A lone tryptophan sits in a loop beside a patch of leucines and isoleucines on the target, an E1-E2 ATPase domain protein from Leptospira interrogans. The binder is a nanobody, numbered sequentially along its chain rather than by an antibody scheme. All structures and binding outcomes here come from computation, and none has been measured.

Target sequence: MNAVRKLLAMVQIRVSVMRNSSIREIPSEEVVPGDILKLSAGDMIPADCILLESKDLFVNEATLTGETFPIEKFIETISKNSSLSQRTNSLWMGTHVVSGEAIALVIQTGKKQNLEKYPKD

Starting nanobody: QVQLQESGGGLVQAGGSLRLSCAASGSTSSIQSMGWYRQAPGKQRELVAHSTDADYIYYADSVKGRFTISRDNAKNTVYLQMNSLKPEDTAVYYCNAYDISGPPGEAGYWGQGTQVTVSS

Here is the predicted structure of the unmutated complex.
Amino acid sequence: MNAVRKLLAMVQIRVSVMRNSSIREIPSEEVVPGDILKLSAGDMIPADCILLESKDLFVNEATLTGETFPIEKFIETISKNSSLSQRTNSLWMGTHVVSGEAIALVIQTGKKQNLEKYPKD
Amino acid sequence: QVQLQESGGGLVQAGGSLRLSCAASGSTSSIQSMGWYRQAPGKQRELVAHSTDADYIYYADSVKGRFTISRDNAKNTVYLQMNSLKPEDTAVYYCNAYDISGPPGEAGYWGQGTQVTVSS
Repeated sequence: MNAVRKLLAMVQIRVSVMRNSSIREIPSEEVVPGDILKLSAGDMIPADCILLESKDLFVNEATLTGETFPIEKFIETISKNSSLSQRTNSLWMGTHVVSGEAIALVIQTGKKQNLEKYPKD
Repeated sequence: QVQLQESGGGLVQAGGSLRLSCAASGSTSSIQSMGWYRQAPGKQRELVAHSTDADYIYYADSVKGRFTISRDNAKNTVYLQMNSLKPEDTAVYYCNAYDISGPPGEAGYWGQGTQVTVSS
């Protein structure tokens, strides 16, 4: 096995998922709709999710909204017409956890990511 | 739209068992994720257990080993078997469901709750 290939595998982003009632780490590319994620500070969010639970959860969403300050995320029912920045119960692929903890349900992965479906602020 | 109806709550002595049921009705063909929350008076609602169509199951640490979530997809019903109940389990238990085929936040549904009271 080529040493360069081994090094590239070492930088693969991994996420904690709950499968078979236990926590497992898997490559972020292997996350599918219906997975339950356990997220904590420093984690990249691998897919669009809805929160099942949060504890003092703050996320950096600058890549999506331009907001550079961490945004608190928490479970609540959101209006259908809410903008992307107003959806405090949702987590977006490519953002990351600044602090706190979350349990999240994966809704959508890959090319059909949600940014096209929601109004901007 | 989807309506959720919980049943099976009641008063039970510590160490006892209860089985909660939650039946989904209405436009249920896209409901792929169901679970249970609970809320004691004056406290925040907390997640108890969650199950998806992919048979992925989550349990809160406080109930792991004592509670079992299961689903009957033919009846669009989720169950919570609660064993070895403690006074700390006293709460209103809420059923919840998500349509994971649609956008986040638009698919969430909640029942009205069923009271569980565990006496010492």

In the starting model, framework residues Y37 and L47 and CDR3 residue Y98 gather around target L52. CDR2 covers the target strand from G34 to I36, while CDR3 reaches past target L105 and I107 to form a salt bridge with R87. Edits always refer to the binder, and each round is compared with the incumbent, the best design so far.

Round 1 makes S33M in CDR1, where serine grazes target L105, and H50I in CDR2, where histidine rests against target I36 and L52. The pair is predicted to impair binding. Methionine meets L105 more fully and isoleucine keeps both neighbors, but binder L47 loses its backbone hydrogen bond to target E53. The new shapes may unsettle the surrounding fit.

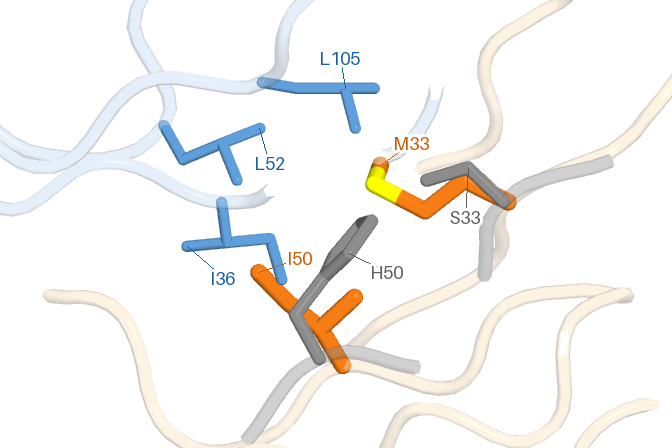
H50I and S33M near target I36, L52 and L105, with old side chains gray, new ones orange and target residues blue. Only one of the repeated predictions is pictured each time, with dashes for its possible hydrogen bonds; some don't hold up in repeat predictions, and the text doesn't count them.

Round 2 makes Y98I and I100R in CDR3. The tyrosine lies on target I50, L52 and L105, and the isoleucine on L105 and I107. This design outperforms the start in silico and becomes the incumbent. I98 retains the tyrosine's partners, R100 only brushes I107, and binder D55 gains a backbone hydrogen bond with target N20. An aliphatic side chain plausibly suits the aliphatic patch, though neither edit can be credited alone.

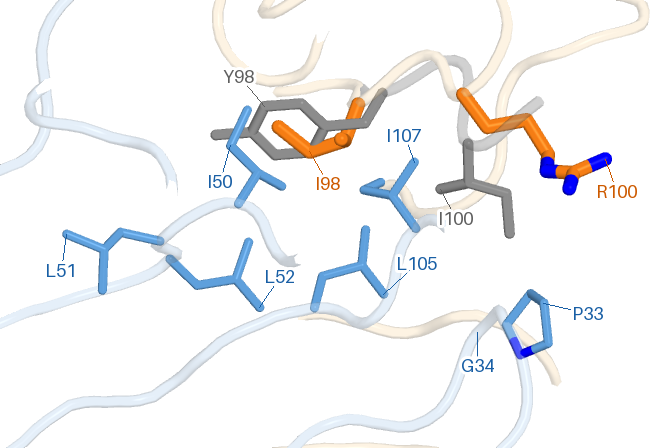
Y98I and I100R with target I50, L52, L105 and I107.

Round 3 tries Y58L and R100Y. The CDR2 tyrosine spans target M18, I36 and I103, while the arginine has little contact beyond a touch of I107. Together they are predicted to diminish binding. The nanobody shifts, with L58 against target L52 and I103 and Y100 against P33 and I107. Leucine may be too small to replace the ring.

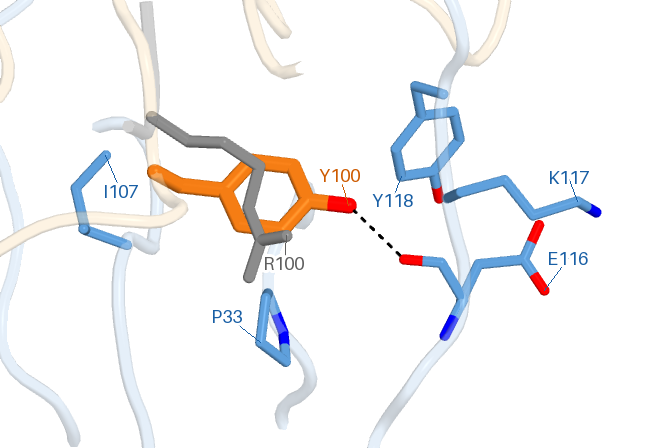
R100Y with target P33 and I107.

Round 4 pairs S33P, at a serine now resting on target L105, with G102N, at a CDR3 glycine with no steady partner. The design underperforms badly in silico. Proline still meets L105 and asparagine skims target I107, so the contacts explain little. Adding a proline and removing a glycine both restrict the backbone, which may strain the loops.

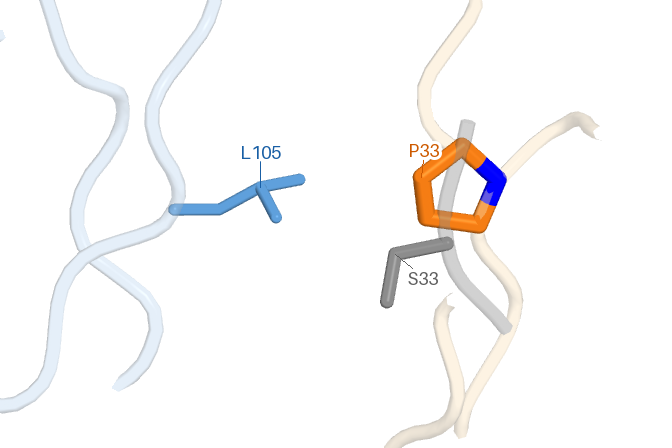
S33P beside target L105.

Round 5 introduces Q32I and Y56A. The CDR1 glutamine touches target G34 and hydrogen-bonds to the V106 backbone, and the CDR2 tyrosine lies against target R19 and D35. The combination is predicted to improve binding and is carried forward. I32 covers target P33 and G34, A56 meets I36, and binder T52 and A54 gain contacts. Removing the ring may let CDR2 settle closer, while isoleucine offers a nonpolar match for the target's proline.

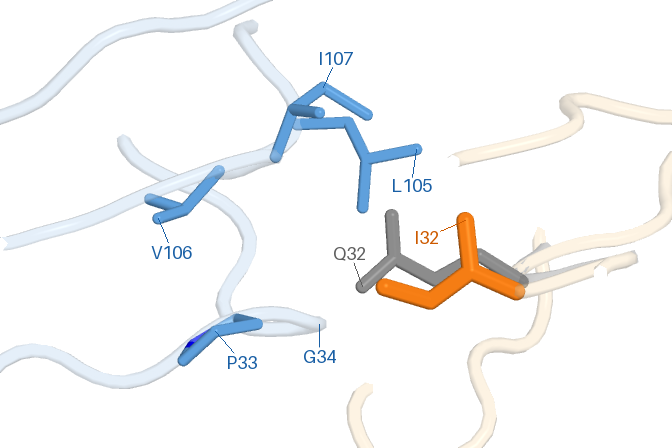
Q32I with target P33, G34 and V106.

Round 6 makes A56Y and I57L, where alanine contacts target I36 and isoleucine grazes M18 and S21. Binding is predicted to diminish. The tyrosine lies on target R19, G34 and D35, and leucine stays peripheral. The contacts just gained by binder T52 and A54 disappear, consistent with the ring holding CDR2 away.

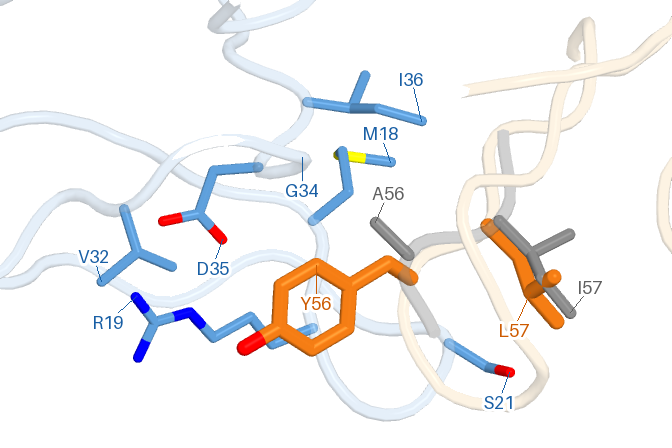
A56Y and I57L with target M18, R19, S21, G34, D35 and I36.

Round 7 combines A56G, removing the methyl group on target I36, with Y59M, at a tyrosine that just reaches target S21. Predicted binding is essentially unchanged, and the incumbent stays. Glycine skims target M18, G34 and I36, and methionine finds no lasting partner. Neither original side chain appears to contribute much.

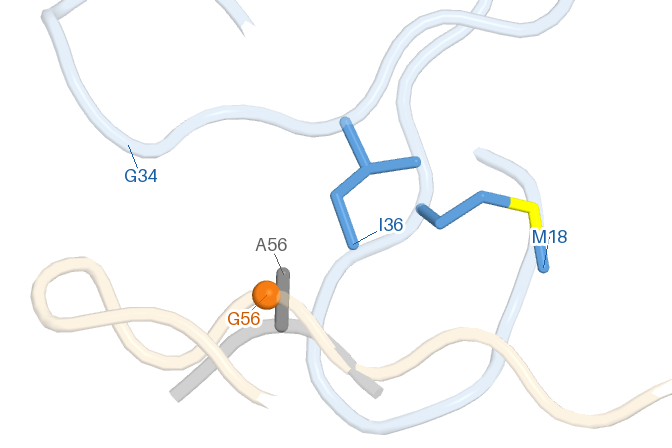
A56G with target M18, G34 and I36.

Round 8 tests S33N, at the serine on target L105, and G105A, at a CDR3 glycine lightly touching target I50, S85, Q86, N89 and S90. These edits are predicted to impair binding. Asparagine keeps L105, alanine retains only a faint contact with N89, and binder T52 loses target I36 and L105. Either site may lack room for a larger residue.

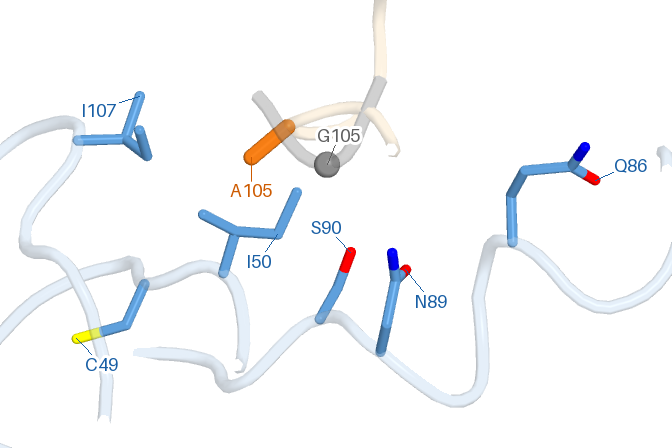
G105A with target I50, Q86, N89 and S90.

Round 9 brings A54H and R100F, where alanine sits on target G34 and arginine now lies along P33. The result underperforms the incumbent in silico. Histidine keeps G34 and phenylalanine meets target I107, but binder I32 trades P33 and G34 for target L105. The added rings may crowd it out.

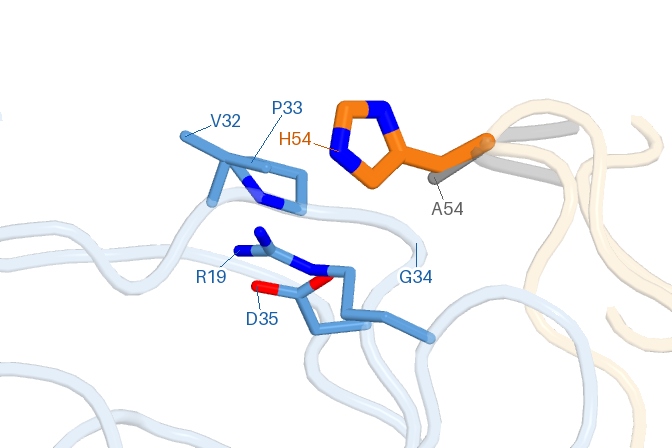
A54H with target P33, G34 and D35.

Round 10 makes I32V and Y58W. The isoleucine covers target P33 and G34, and the tyrosine rests on I103. The design performs on a par with the incumbent in silico and is not kept. Tryptophan spreads across target M18, I23, I36, K38 and I103, while valine only grazes L105 and I107. A gain at one site could be masking a loss at the other.

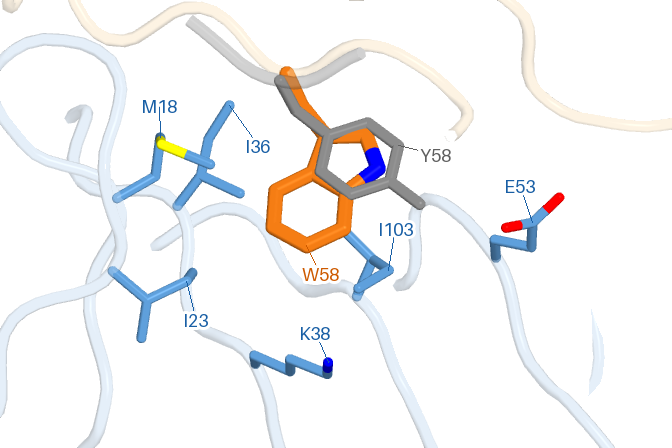
Y58W with target M18, I23, I36, K38 and I103.

Round 11 tries D55E, at an aspartate lightly touching target N20, and I98V, at the isoleucine on target I50 and L105. No real change in binding is predicted. Glutamate remains marginal, and valine keeps L105 but gives up I50, a contact that seems dispensable.

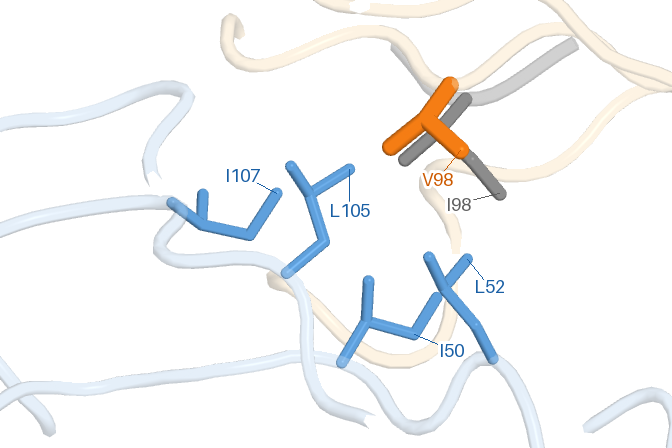
I98V with target I50, L52 and L105.

Round 12 pairs I98M with P104Y. The isoleucine contacts target I50 and L105, and the CDR3 proline lies against target D48, Y118 and the lone tryptophan, W92. Predicted binding holds level, so the incumbent remains. Methionine reaches target L52 and L105. Tyrosine hydrogen-bonds to D48 and keeps W92 but loses Y118, perhaps an even exchange.

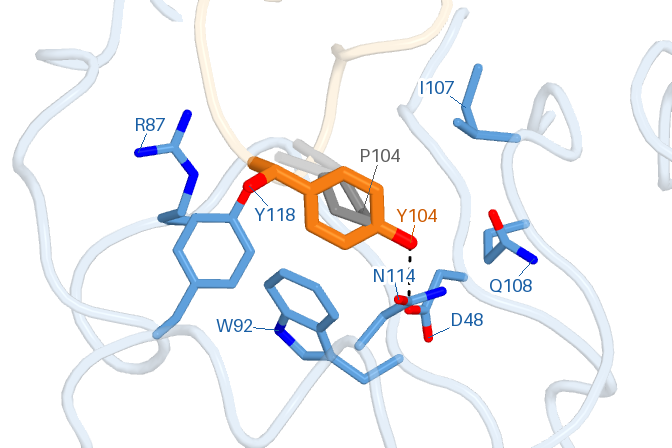
P104Y with target D48, W92 and Y118.

Round 13 makes I57T, where isoleucine skims target M18 and S21, and R100S, where arginine leans on target P33. The design matches the incumbent in silico without displacing it. T57 forms a backbone hydrogen bond with S21, and serine barely reaches target I107. The arginine appears replaceable, unless the new bond offsets its loss.

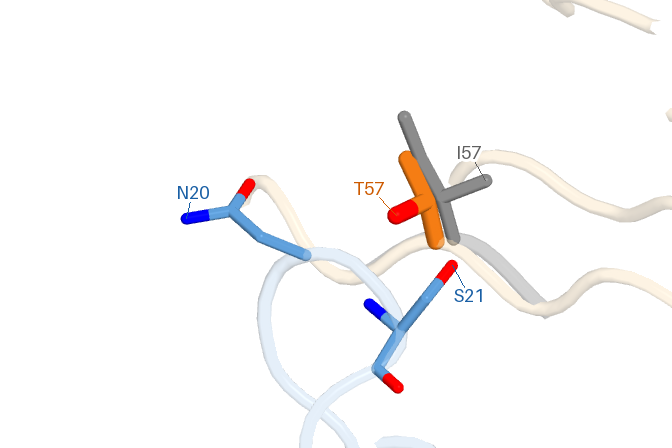
I57T with target N20 and S21.

Round 14 tests I98H and A107L. The isoleucine sits on target I50 and L105, and the CDR3 alanine brushes I50. The pair is predicted to leave binding much as it is. Histidine keeps L105 and leucine meets target N89, suggesting that position 98 tolerates even a polar ring.

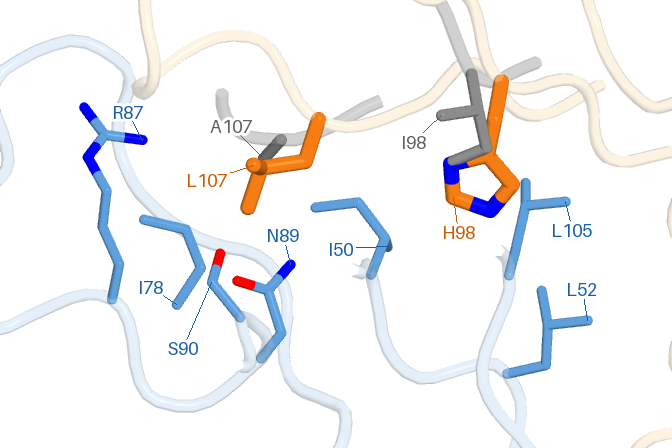
I98H and A107L with target I50, N89 and L105.

Round 15 introduces A56F and Y58D, replacing the alanine on target I36 and the tyrosine on target I103. Binding is predicted to diminish sharply. Phenylalanine meets target M18 and I36, aspartate has no steady partner, and the nanobody shifts, costing CDR1 its hold on target P33, G34 and L105. A carboxylate is probably a poor substitute for a ring on this hydrophobic surface, and bulk at 56 may add to the harm.

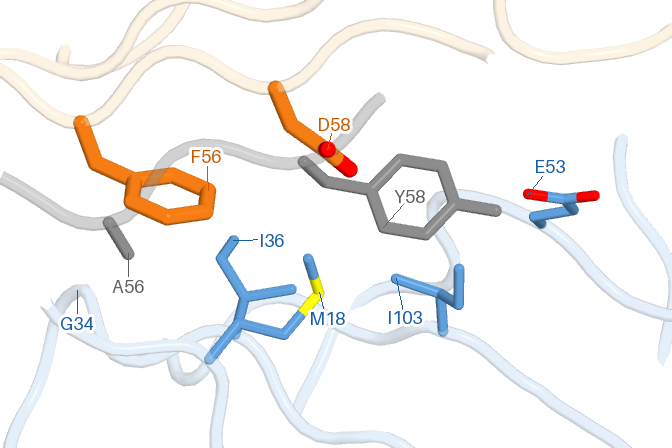
A56F and Y58D with target M18, I36 and I103.

Round 16 makes I98A, at the isoleucine on target I50 and L105, and E106R, at a CDR3 glutamate that only grazes I50 in the incumbent. The outcome is a tie in silico, and neither edit is kept. Alanine hardly reaches the patch, while arginine forms a salt bridge with target D121. Either that bridge compensates or the isoleucine matters little.

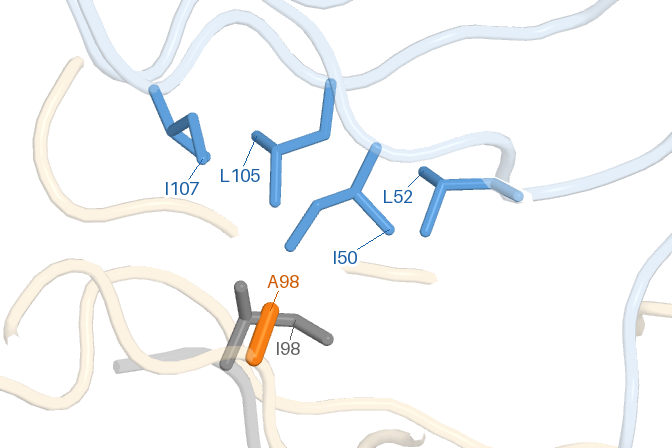
I98A with target I50, L52 and L105.

Round 17 combines A56M and P104I. The alanine touches target I36, and the proline rests against target D48, W92 and Y118. The pair is predicted to boost binding and becomes the incumbent. Methionine lies along target G34 and D35, although binder T52 and A54 lose some contacts. I104 nestles against target D48, W92 and I107, with backbone hydrogen bonds to R87 and Y118. Binder R100 also bonds to the target I107 backbone, and binder G105 to target N89. Replacing proline frees a backbone NH and may let CDR3 seat better, but methionine's share is not isolated.

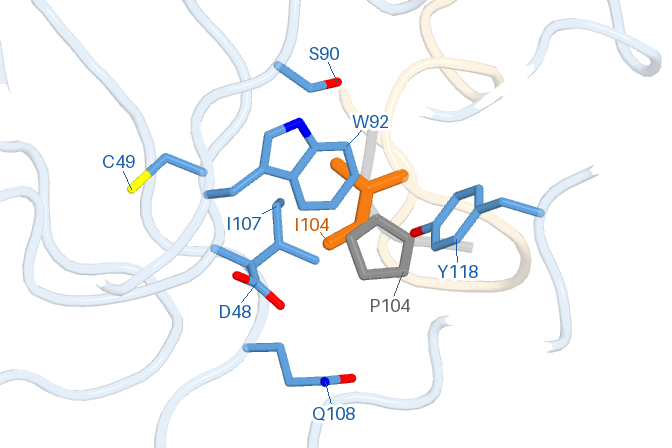
P104I with target D48, W92, I107 and Y118.

Round 18 tries M56Y and G105P. The methionine lies on target G34 and D35, and the glycine backbone hydrogen-bonds to target N89. These edits are predicted to impair binding severely. Tyrosine covers target V32, G34 and D35, and proline meets Y118 but loses the N89 bond. Binder I32 and R100 both leave target P33. A stiffer CDR3 and a ring at 56 are both plausible causes.

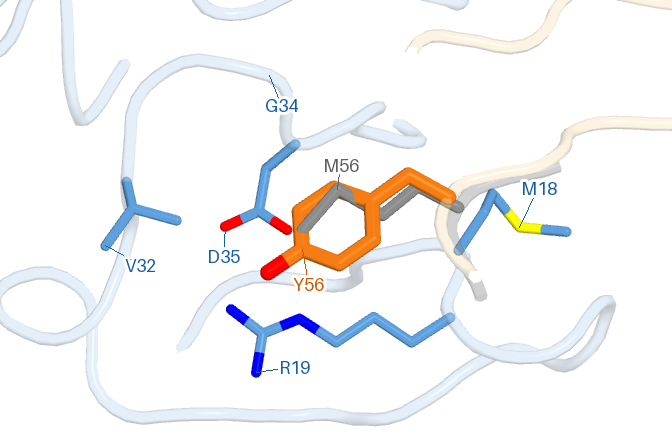
M56Y with target V32, G34 and D35.

The best design comes from round 17. It carries Q32I, Y56M, Y98I, I100R and P104I, has a confidently modelled interface, and far outperforms the start in silico.

Final nanobody: QVQLQESGGGLVQAGGSLRLSCAASGSTSSIISMGWYRQAPGKQRELVAHSTDADMIYYADSVKGRFTISRDNAKNTVYLQMNSLKPEDTAVYYCNAIDRSGPIGEAGYWGQGTQVTVSS

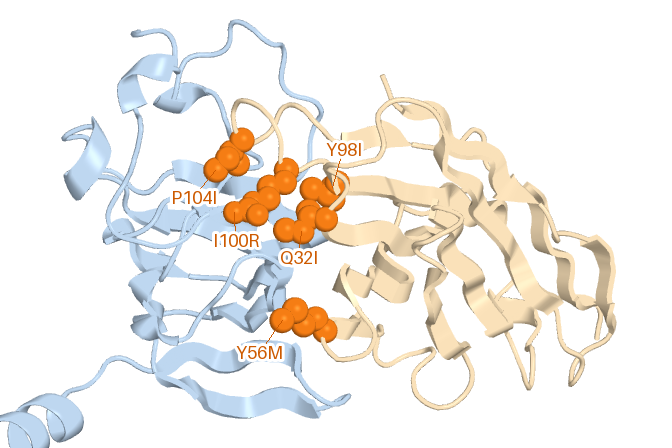
The final complex, with the target pale blue, the binder pale orange and side chains that differ from the start as orange spheres.

The predictions favor a binder that covers this target's hydrophobic strands and hydrogen-bonds to the backbone around them. Binder Y37, L47 and H50 hold the region around target L52, although the first two were never varied. Position 58 prefers an aromatic residue over target M18, I36 and I103. Isoleucine at 32 fits target P33 and G34, and isoleucine at 104 fits beside target W92 and I107. Glycine at 105 accompanies a backbone bond to target N89, and glutamate at 106 pairs with target R87, though a design with arginine there also holds level.

Position 98 accepts varied side chains, 56 fares best with a small or flexible one, and 100 with arginine or serine. The predictions discourage rings at 56 and 100, leucine or aspartate at 58, and replacing binder S33 or G105. Since every edit came paired with another, these preferences are inferred from recurring patterns and remain to be tested singly.